# Interface substitutions in a minibinder against a thiamine-binding protein domain-containing protein

The target was a thiamine-binding protein domain-containing protein from a viral metagenome.

Target sequence: MYSILLAVKRPNVVDHDNVEKYDKLCRILEGLSRQNKSIRLFSESTILLPLDSGLQALADVVNAIGRLPYTYAIVTKEIQWHEATNKV

Starting binder sequence: MSKKKEIRELLSKLSEKKYDKVLEMFKEELEKISKKDDEEGRYFIAGIIAFLEYFNNRIDEEAFEKLFDEDISEKMAEIFASILSKVLS

Computed backbone of the complex, before any changes:
């Protein structure tokens, strides 16, 4: 099944309205990743959204983004994550 | 093209009350498409994201229609129209 890798660009700090919207978005992304361990948050605003459990999380993210600039990639394979600072 | 106009008319009638049903049907159809053709599944996802952007006022009706003209195959546009029509019926 597909996943969406989505990244939201942090707005210029002088744009107070967009900074407020961005901060709200980051809280929503954190909440989504806490509720669902299949959702992976890599920074305050880069998130992997599996679609196999439905489209609601994607819909919630697009709603929260509003007009903030973002980019996405459609992922068809499971991503293996390696921790760069991790001891093996 | 008639599918773009049909989709536009259906979108103008869509309400928040029907939104969750549309998402359920989009997910079901994505599963069917992805079993047959991965490339068509990607086109369908692009259409779903455009729909979400339209519904959230990120893009207007004209911008949405242009994405269908440029990024969505005729087959996928027919599927979108069918889903919207069923929800509104």
């Amino acid at each position: 099944m597909y996943s969406i890798l989505l990244a939201v660009k942090r707005p210029n700090v002088v744009d107070h309205d967009n900074v407020e919207k961005y901060d709200k978005l980051c809280r929503i992304l954190e909440g989504l990743s806490r509720q669902n361990k299949s959702i992976r948050l890599f920074s305050e605003s880069t998130i992997l959204l599996p679609l196999d459990s439905g489209l609601q999380a994607l819909a919630d993210v697009v709603n929260a983004i509003g007009r903030l600039p973002y980019t996405y990639a459609i992922v068809t394979k499971e991503i293996q994550w390696h921790e760069a600072t991790n001891k093996v | 093209m008639s599918k773009k106009k049909e989709i536009r008319e259906l979108l103008s009638k869509l309400s928040e009350k029907k939104y969750d049903k549309v998402l359920e049907m989009f997910k079901e159809e994505l599963e069917k498409i992805s079993k047959k053709d991965d490339e068509e599944g990607r086109y369908f996802i692009a259409g779903i994201i455009a729909f979400l952007e339209y519904f959230n006022n990120r893009i207007d009706e004209e911008a949405f229609e242009k994405l269908f003209d440029e990024d969505i195959s005729e087959k996928m546009a027919e599927i979108f129209a069918s889903i919207l029509s069923k929800v509104l019926s």

All structures and outcomes described here were predicted computationally, and none was measured.

## Hydrophobic contacts and their polar borders

The starting binder was the initial reference. The first mutant changed leucine 23 to serine, arginine 42 to leucine and arginine 58 to tryptophan. Binder Leu23 had grazed the target helix, Arg42 had met target Ile74 and Thr76, and Arg58 had hydrogen-bonded to the backbone of target Gly66 and Leu68. Predicted affinity decreased sharply. No reliable pose emerged, possibly because neither replacement could reproduce arginine's hydrogen bonding.

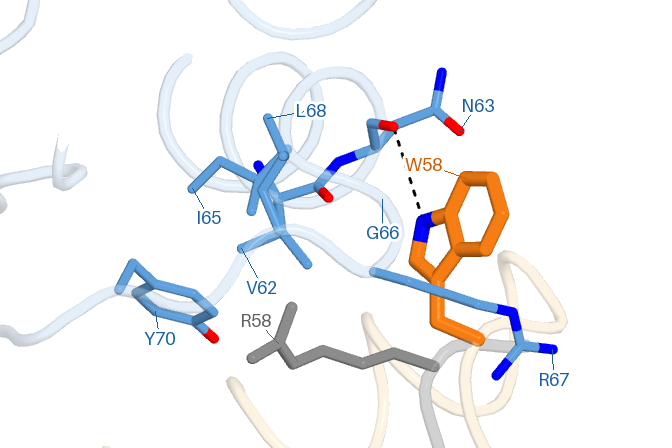
Arginine 58 to tryptophan near target Gly66 and Leu68, with the old side chain gray, the new one orange and target residues blue. The close-ups each come from a single predicted structure, whose polar contacts are dashed; some don't hold up in repeat predictions, and the text doesn't count them.

The next mutant combined leucine 30 to tyrosine, isoleucine 45 to leucine and leucine 52 to phenylalanine. The originals had touched target Met1 and Tyr2; Tyr2, Leu51 and Ile74; and Leu58, Ala59 and Val62, respectively. The set was expected to hurt badly. The binder's placement became uncertain, suggesting that shape mattered as well as hydrophobicity.

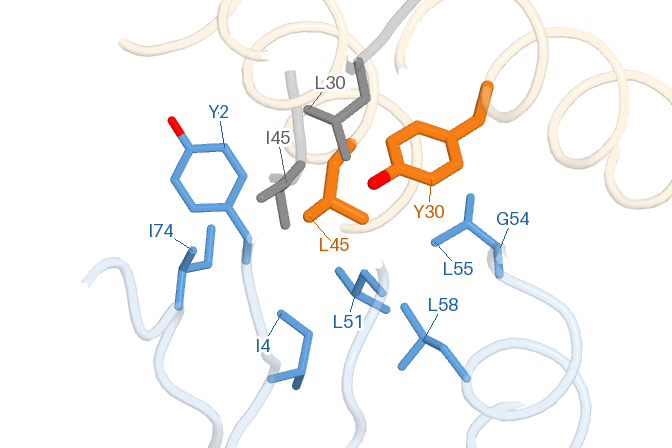
Isoleucine 45 to leucine and leucine 30 to tyrosine near target Tyr2, Leu51 and Ile74.

Isoleucine 48 to tyrosine, leucine 52 to phenylalanine and glutamate 53 to aspartate altered helix 3 where it met target Leu55, Val62 and Tyr70. A large decrease in predicted affinity followed. No dependable complex was modelled; two aromatic rings may have crowded the target helix.

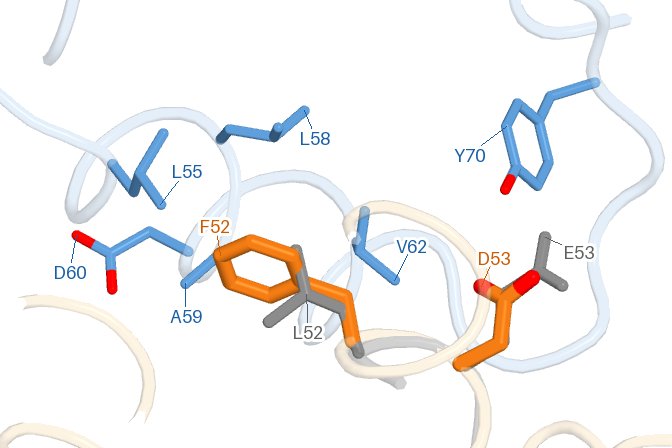
Leucine 52 to phenylalanine and glutamate 53 to aspartate, overlaid on the reference pose near target Val62 and Tyr70.

Leucine 30 to tyrosine returned with isoleucine 49 to threonine and asparagine 56 to aspartate, at positions contacting target Tyr2, Tyr72 and Asn63, respectively. Predicted affinity decreased steeply. The pose was unresolved, although threonine plausibly offered the target's Tyr72 ring too little nonpolar surface.

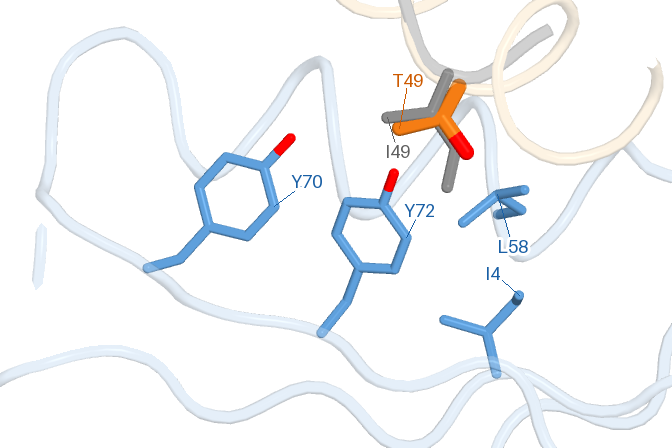
Isoleucine 49 to threonine, overlaid on the reference pose near target Leu58 and Tyr72.

Another mutant carried alanine 46 to phenylalanine, glutamate 53 to tyrosine and arginine 58 to glutamine. Binder Ala46 had brushed target Tyr72, while Glu53 and Arg58 had hydrogen-bonded to target Tyr70 and the preceding loop, respectively. These substitutions were expected to hurt greatly. No convincing pose remained, perhaps because neighboring polar anchors were removed together.

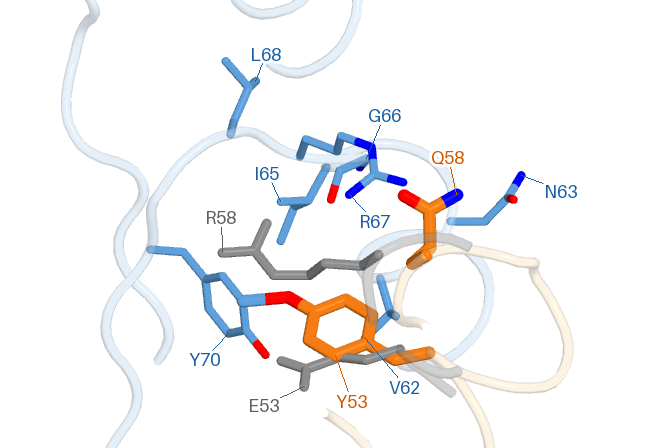
Arginine 58 to glutamine and glutamate 53 to tyrosine near target Gly66, Leu68 and Tyr70.

Leucine 30 to glutamine, arginine 42 to glutamine and leucine 52 to phenylalanine replaced residues lying against target Tyr2, Ile74 and Val62, respectively. Predicted affinity decreased markedly. The binder shifted, none of the new residues held a steady contact, and its Lys27 lost target Asp52 and Gly54, suggesting disruption across the interface.

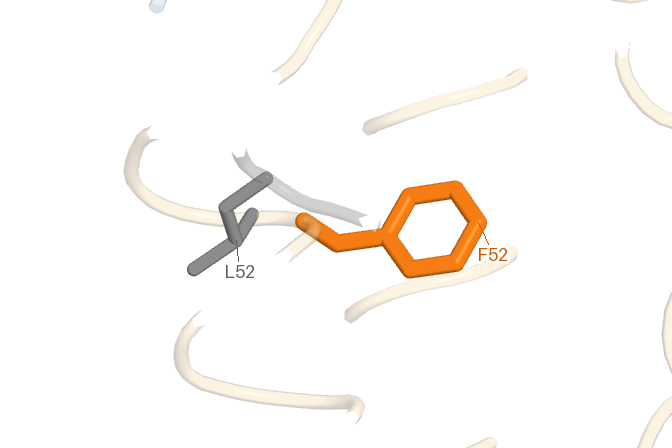
Leucine 52 to phenylalanine, with the reference binder overlaid on the new pose and no target residue near enough to draw.

Arginine 42 to lysine, leucine 52 to alanine and glutamate 53 to aspartate shortened side chains that had reached target Thr76, the target helix and Tyr70. The combination was expected to hurt. Binder Asp53 still bonded to target Tyr70, but Lys42 lost the hydrogen bond to target Thr76, and Ala52 touched only target Val62. New packing by binder Leu23 and Ile49 apparently did not compensate.

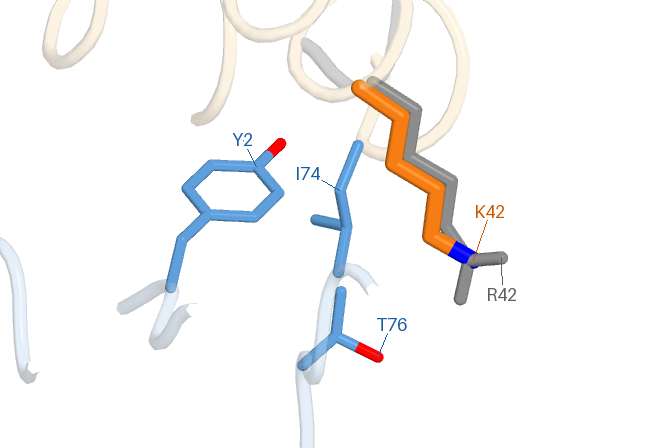
Arginine 42 to lysine near target Ile74 and Thr76.

## The target helix and adjoining surfaces

Lysine 27 to tyrosine, isoleucine 49 to methionine and asparagine 56 to tyrosine came next. Binder Lys27 had hydrogen-bonded to the backbone of target Asp52, and the others had touched target Tyr72 and Asn63. Predicted affinity was essentially unchanged, and the reference was retained. Binder Tyr27 kept the backbone bond and all three residues packed more broadly, but losses elsewhere, including a hydrogen bond from binder Asp38 to target Tyr2, may have offset this.

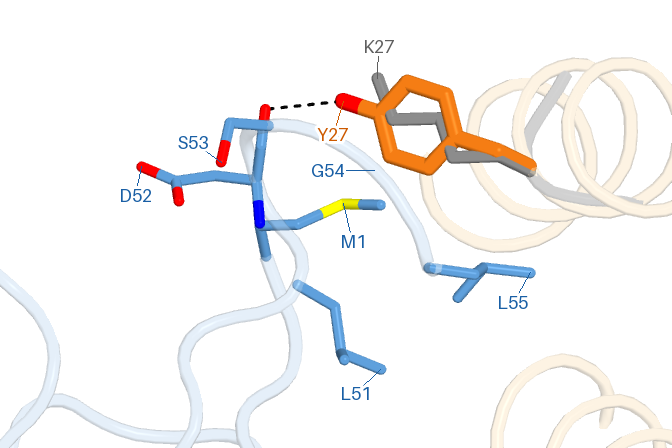
Lysine 27 to tyrosine near target Met1, Asp52 and Leu55.

Lysine 4 to aspartate accompanied alanine 46 to isoleucine and asparagine 56 to serine. Binder Lys4 had lacked a steady partner, Ala46 had grazed target Tyr72, and Asn56 had rested on target Asn63. Predicted affinity increased, and this mutant became the reference. Its Ser56 still met target Asn63, Ile46 lightly touched target Tyr72 and Ile74, and Asp4 remained unengaged. These similar contacts did not explain the gain.

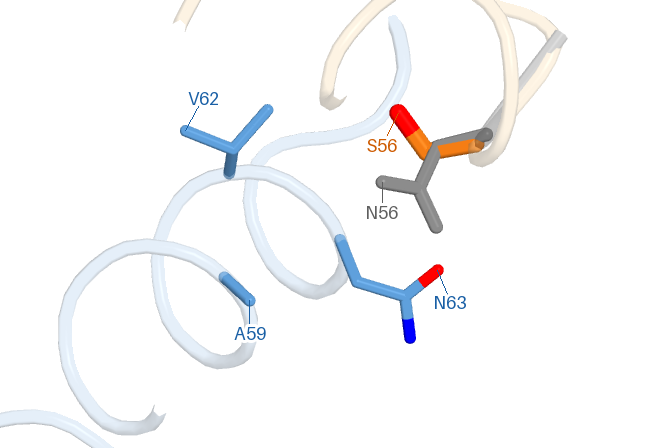
Asparagine 56 to serine near target Val62 and Asn63.

Aspartate 20 to valine, lysine 27 to arginine and isoleucine 48 to valine altered a faint contact with target Gln56, the bond to target Asp52 and packing against target Leu55. The set was expected neither to help nor to hurt, and was not kept. Binder Val20 made no steady contact and Val48 only skimmed target Leu55, but Arg27 preserved the backbone bond, which may explain the tolerance.

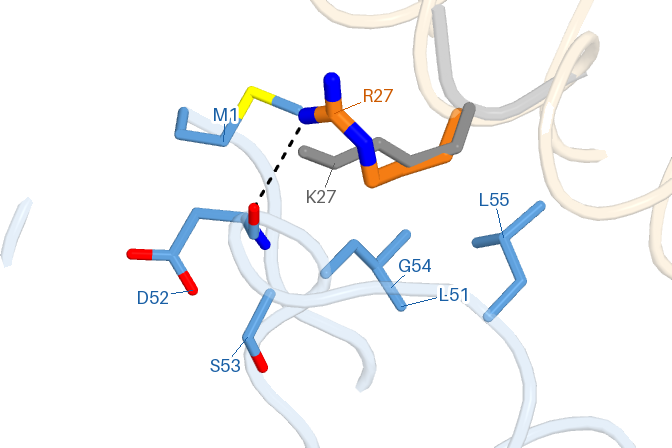
Lysine 27 to arginine near target Asp52, Gly54 and Leu55.

Isoleucine 49 to tyrosine, leucine 52 to glutamine and glutamate 53 to tyrosine changed the partners of target Tyr72, Leu58 and Tyr70, respectively. Predicted affinity decreased greatly. The binder could not be placed reliably; a polar amide facing the hydrophobic target helix, between two bulky rings, was probably unfavorable.

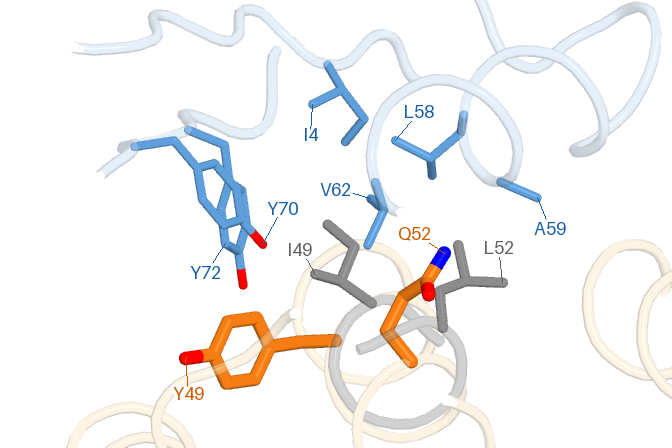
Isoleucine 49 to tyrosine and leucine 52 to glutamine, overlaid on the reference pose near target Leu58, Val62 and Tyr72.

## The target strands and flanking loops

Aspartate 38 to tyrosine was combined with alanine 50 to leucine and glutamate 78 to lysine. Only Asp38 had steadily engaged the target, through a backbone hydrogen bond to target Tyr2. The substitutions were expected to help, and all three were carried into a new reference. Binder Tyr38 kept that bond, packed against target Tyr2 and Thr76, and hydrogen-bonded to the latter's backbone, while binder Ile46 settled onto target Ile74. Because Leu50 and Lys78 made no steady target contact, Tyr38 was the likeliest contributor, although no mutant isolated it.

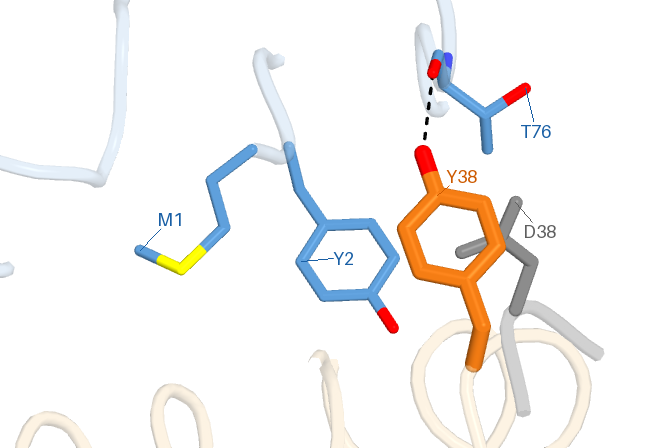
Aspartate 38 to tyrosine near target Tyr2 and Thr76.

Leucine 30 to phenylalanine, tyrosine 38 to histidine and glutamate 53 to arginine replaced two neighbors of target Tyr2 and the hydrogen-bond partner of target Tyr70. Predicted affinity decreased sharply. With no trustworthy pose the cause was unclear, though arginine could not have accepted a hydrogen bond as glutamate can.

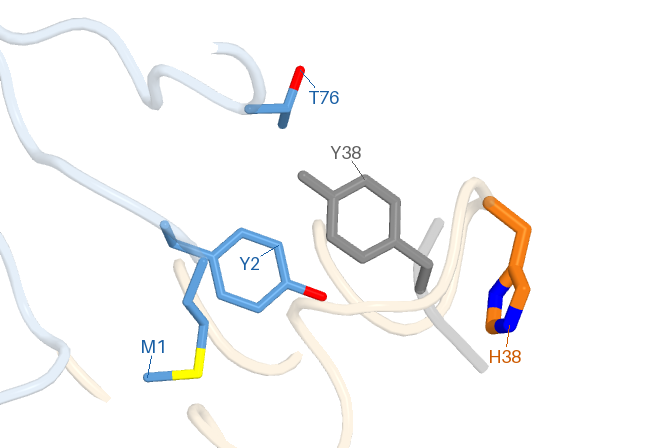
Tyrosine 38 to histidine, overlaid on the reference pose near target Tyr2 and Thr76.

Phenylalanine 26 to leucine, glutamate 31 to phenylalanine and glycine 41 to alanine affected residues that had brushed target Leu55, rested on Met1 and grazed Tyr2, respectively. This mutant was expected to hurt binding. Binder Phe31 still met target Met1 and Ala41 packed against target Tyr2, but binder Leu30 lost its contact and Tyr38 its hydrogen bonds. The added methyl group may have displaced the target tyrosine.

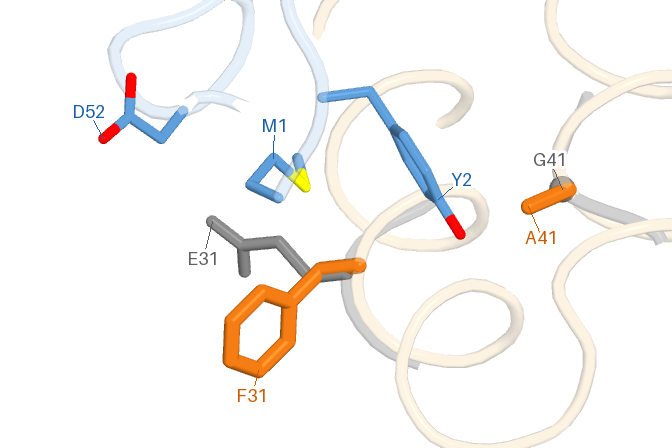
Glutamate 31 to phenylalanine and glycine 41 to alanine near target Met1 and Tyr2.

Glycine 41 to aspartate, arginine 42 to glutamine and glutamate 53 to serine changed residues facing target Tyr2, Ile74 and Thr76, and Tyr70. The result was a large decrease in predicted affinity. Binder Asp41 and Ser53 hydrogen-bonded to target Tyr2 and Tyr70, yet Gln42 missed target Thr76, and binder Leu30 and Ser34 lost target Tyr2. A side chain at position 41 again appeared to disturb the surrounding packing.

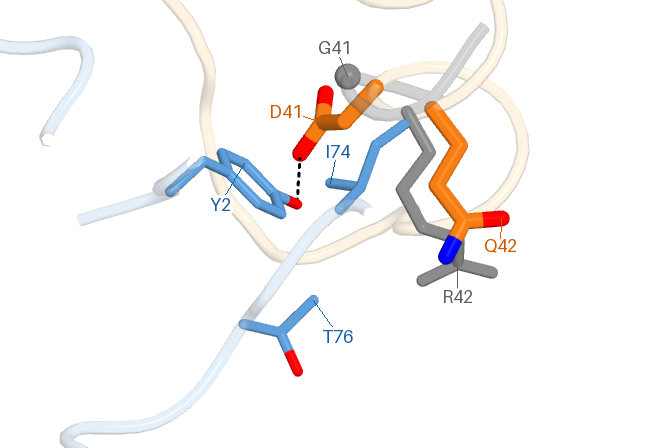
Arginine 42 to glutamine and glycine 41 to aspartate near target Tyr2, Ile74 and Thr76.

Phenylalanine 26 to glutamate, glutamate 53 to glutamine and arginine 58 to threonine altered a light contact with target Leu55 and hydrogen bonds to target Tyr70, Gly66 and Leu68. Together they were expected to hurt severely. Binder Gln53 still bonded to target Tyr70, but Thr58 merely touched target Gly66. The lost loop bonds, or a charge near hydrophobic target Leu55, could have been responsible.

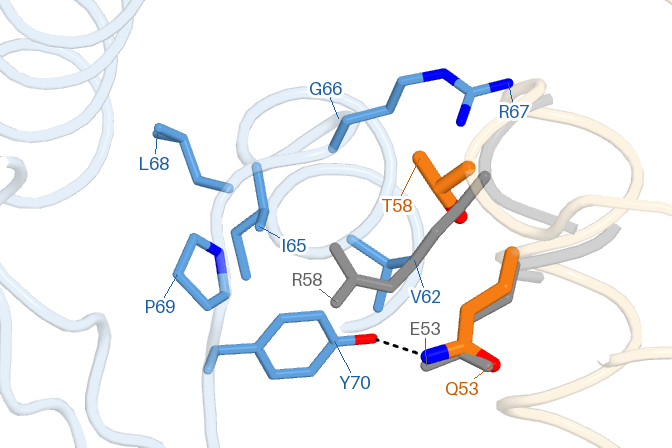
Arginine 58 to threonine and glutamate 53 to glutamine near target Gly66, Leu68 and Tyr70.

## The whole interface

The best design combined lysine 4 to aspartate, alanine 46 to isoleucine and asparagine 56 to serine with aspartate 38 to tyrosine, alanine 50 to leucine and glutamate 78 to lysine. Its predicted affinity was far above that of the starting binder, and its interface was modelled confidently.

Final binder sequence: MSKDKEIRELLSKLSEKKYDKVLEMFKEELEKISKKDYEEGRYFIIGIILFLEYFSNRIDEEAFEKLFDEDISEKMAKIFASILSKVLS

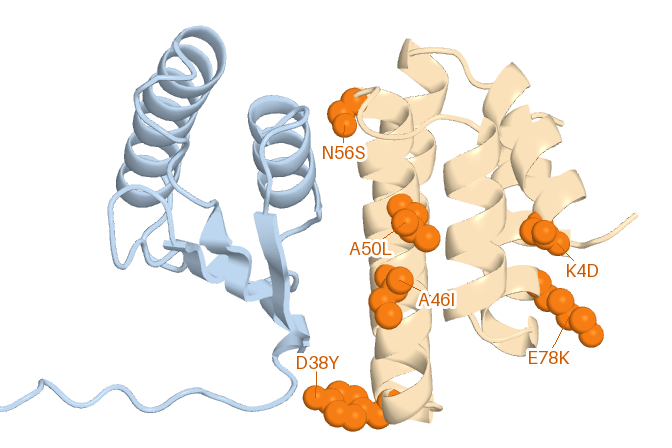
The final complex, with the target pale blue, the binder pale orange and side chains differing from the start as orange spheres.

The predictions favored an aliphatic center, with binder Ile45, Ile46, Ile48, Ile49 and Leu52 covering the target's helix and strands. Around target Tyr2, they favored binder Leu30, Tyr38 and the space left by Gly41. At the borders, they favored long polar side chains on the binder: Arg42 beside target Ile74 and Thr76, Glu53 bonding to target Tyr70, and Arg58 reaching the backbone of target Gly66 and Leu68. Binder position 27 tolerated lysine, arginine or tyrosine, each bonding to the backbone of target Asp52.

The predictions disfavored mutants that placed aromatic, polar or very small residues at binder position 52, added a side chain at 41, or replaced Leu30, Arg42, Glu53 or Arg58. Because substitutions were always made in groups, these preferences for individual positions remained inferences.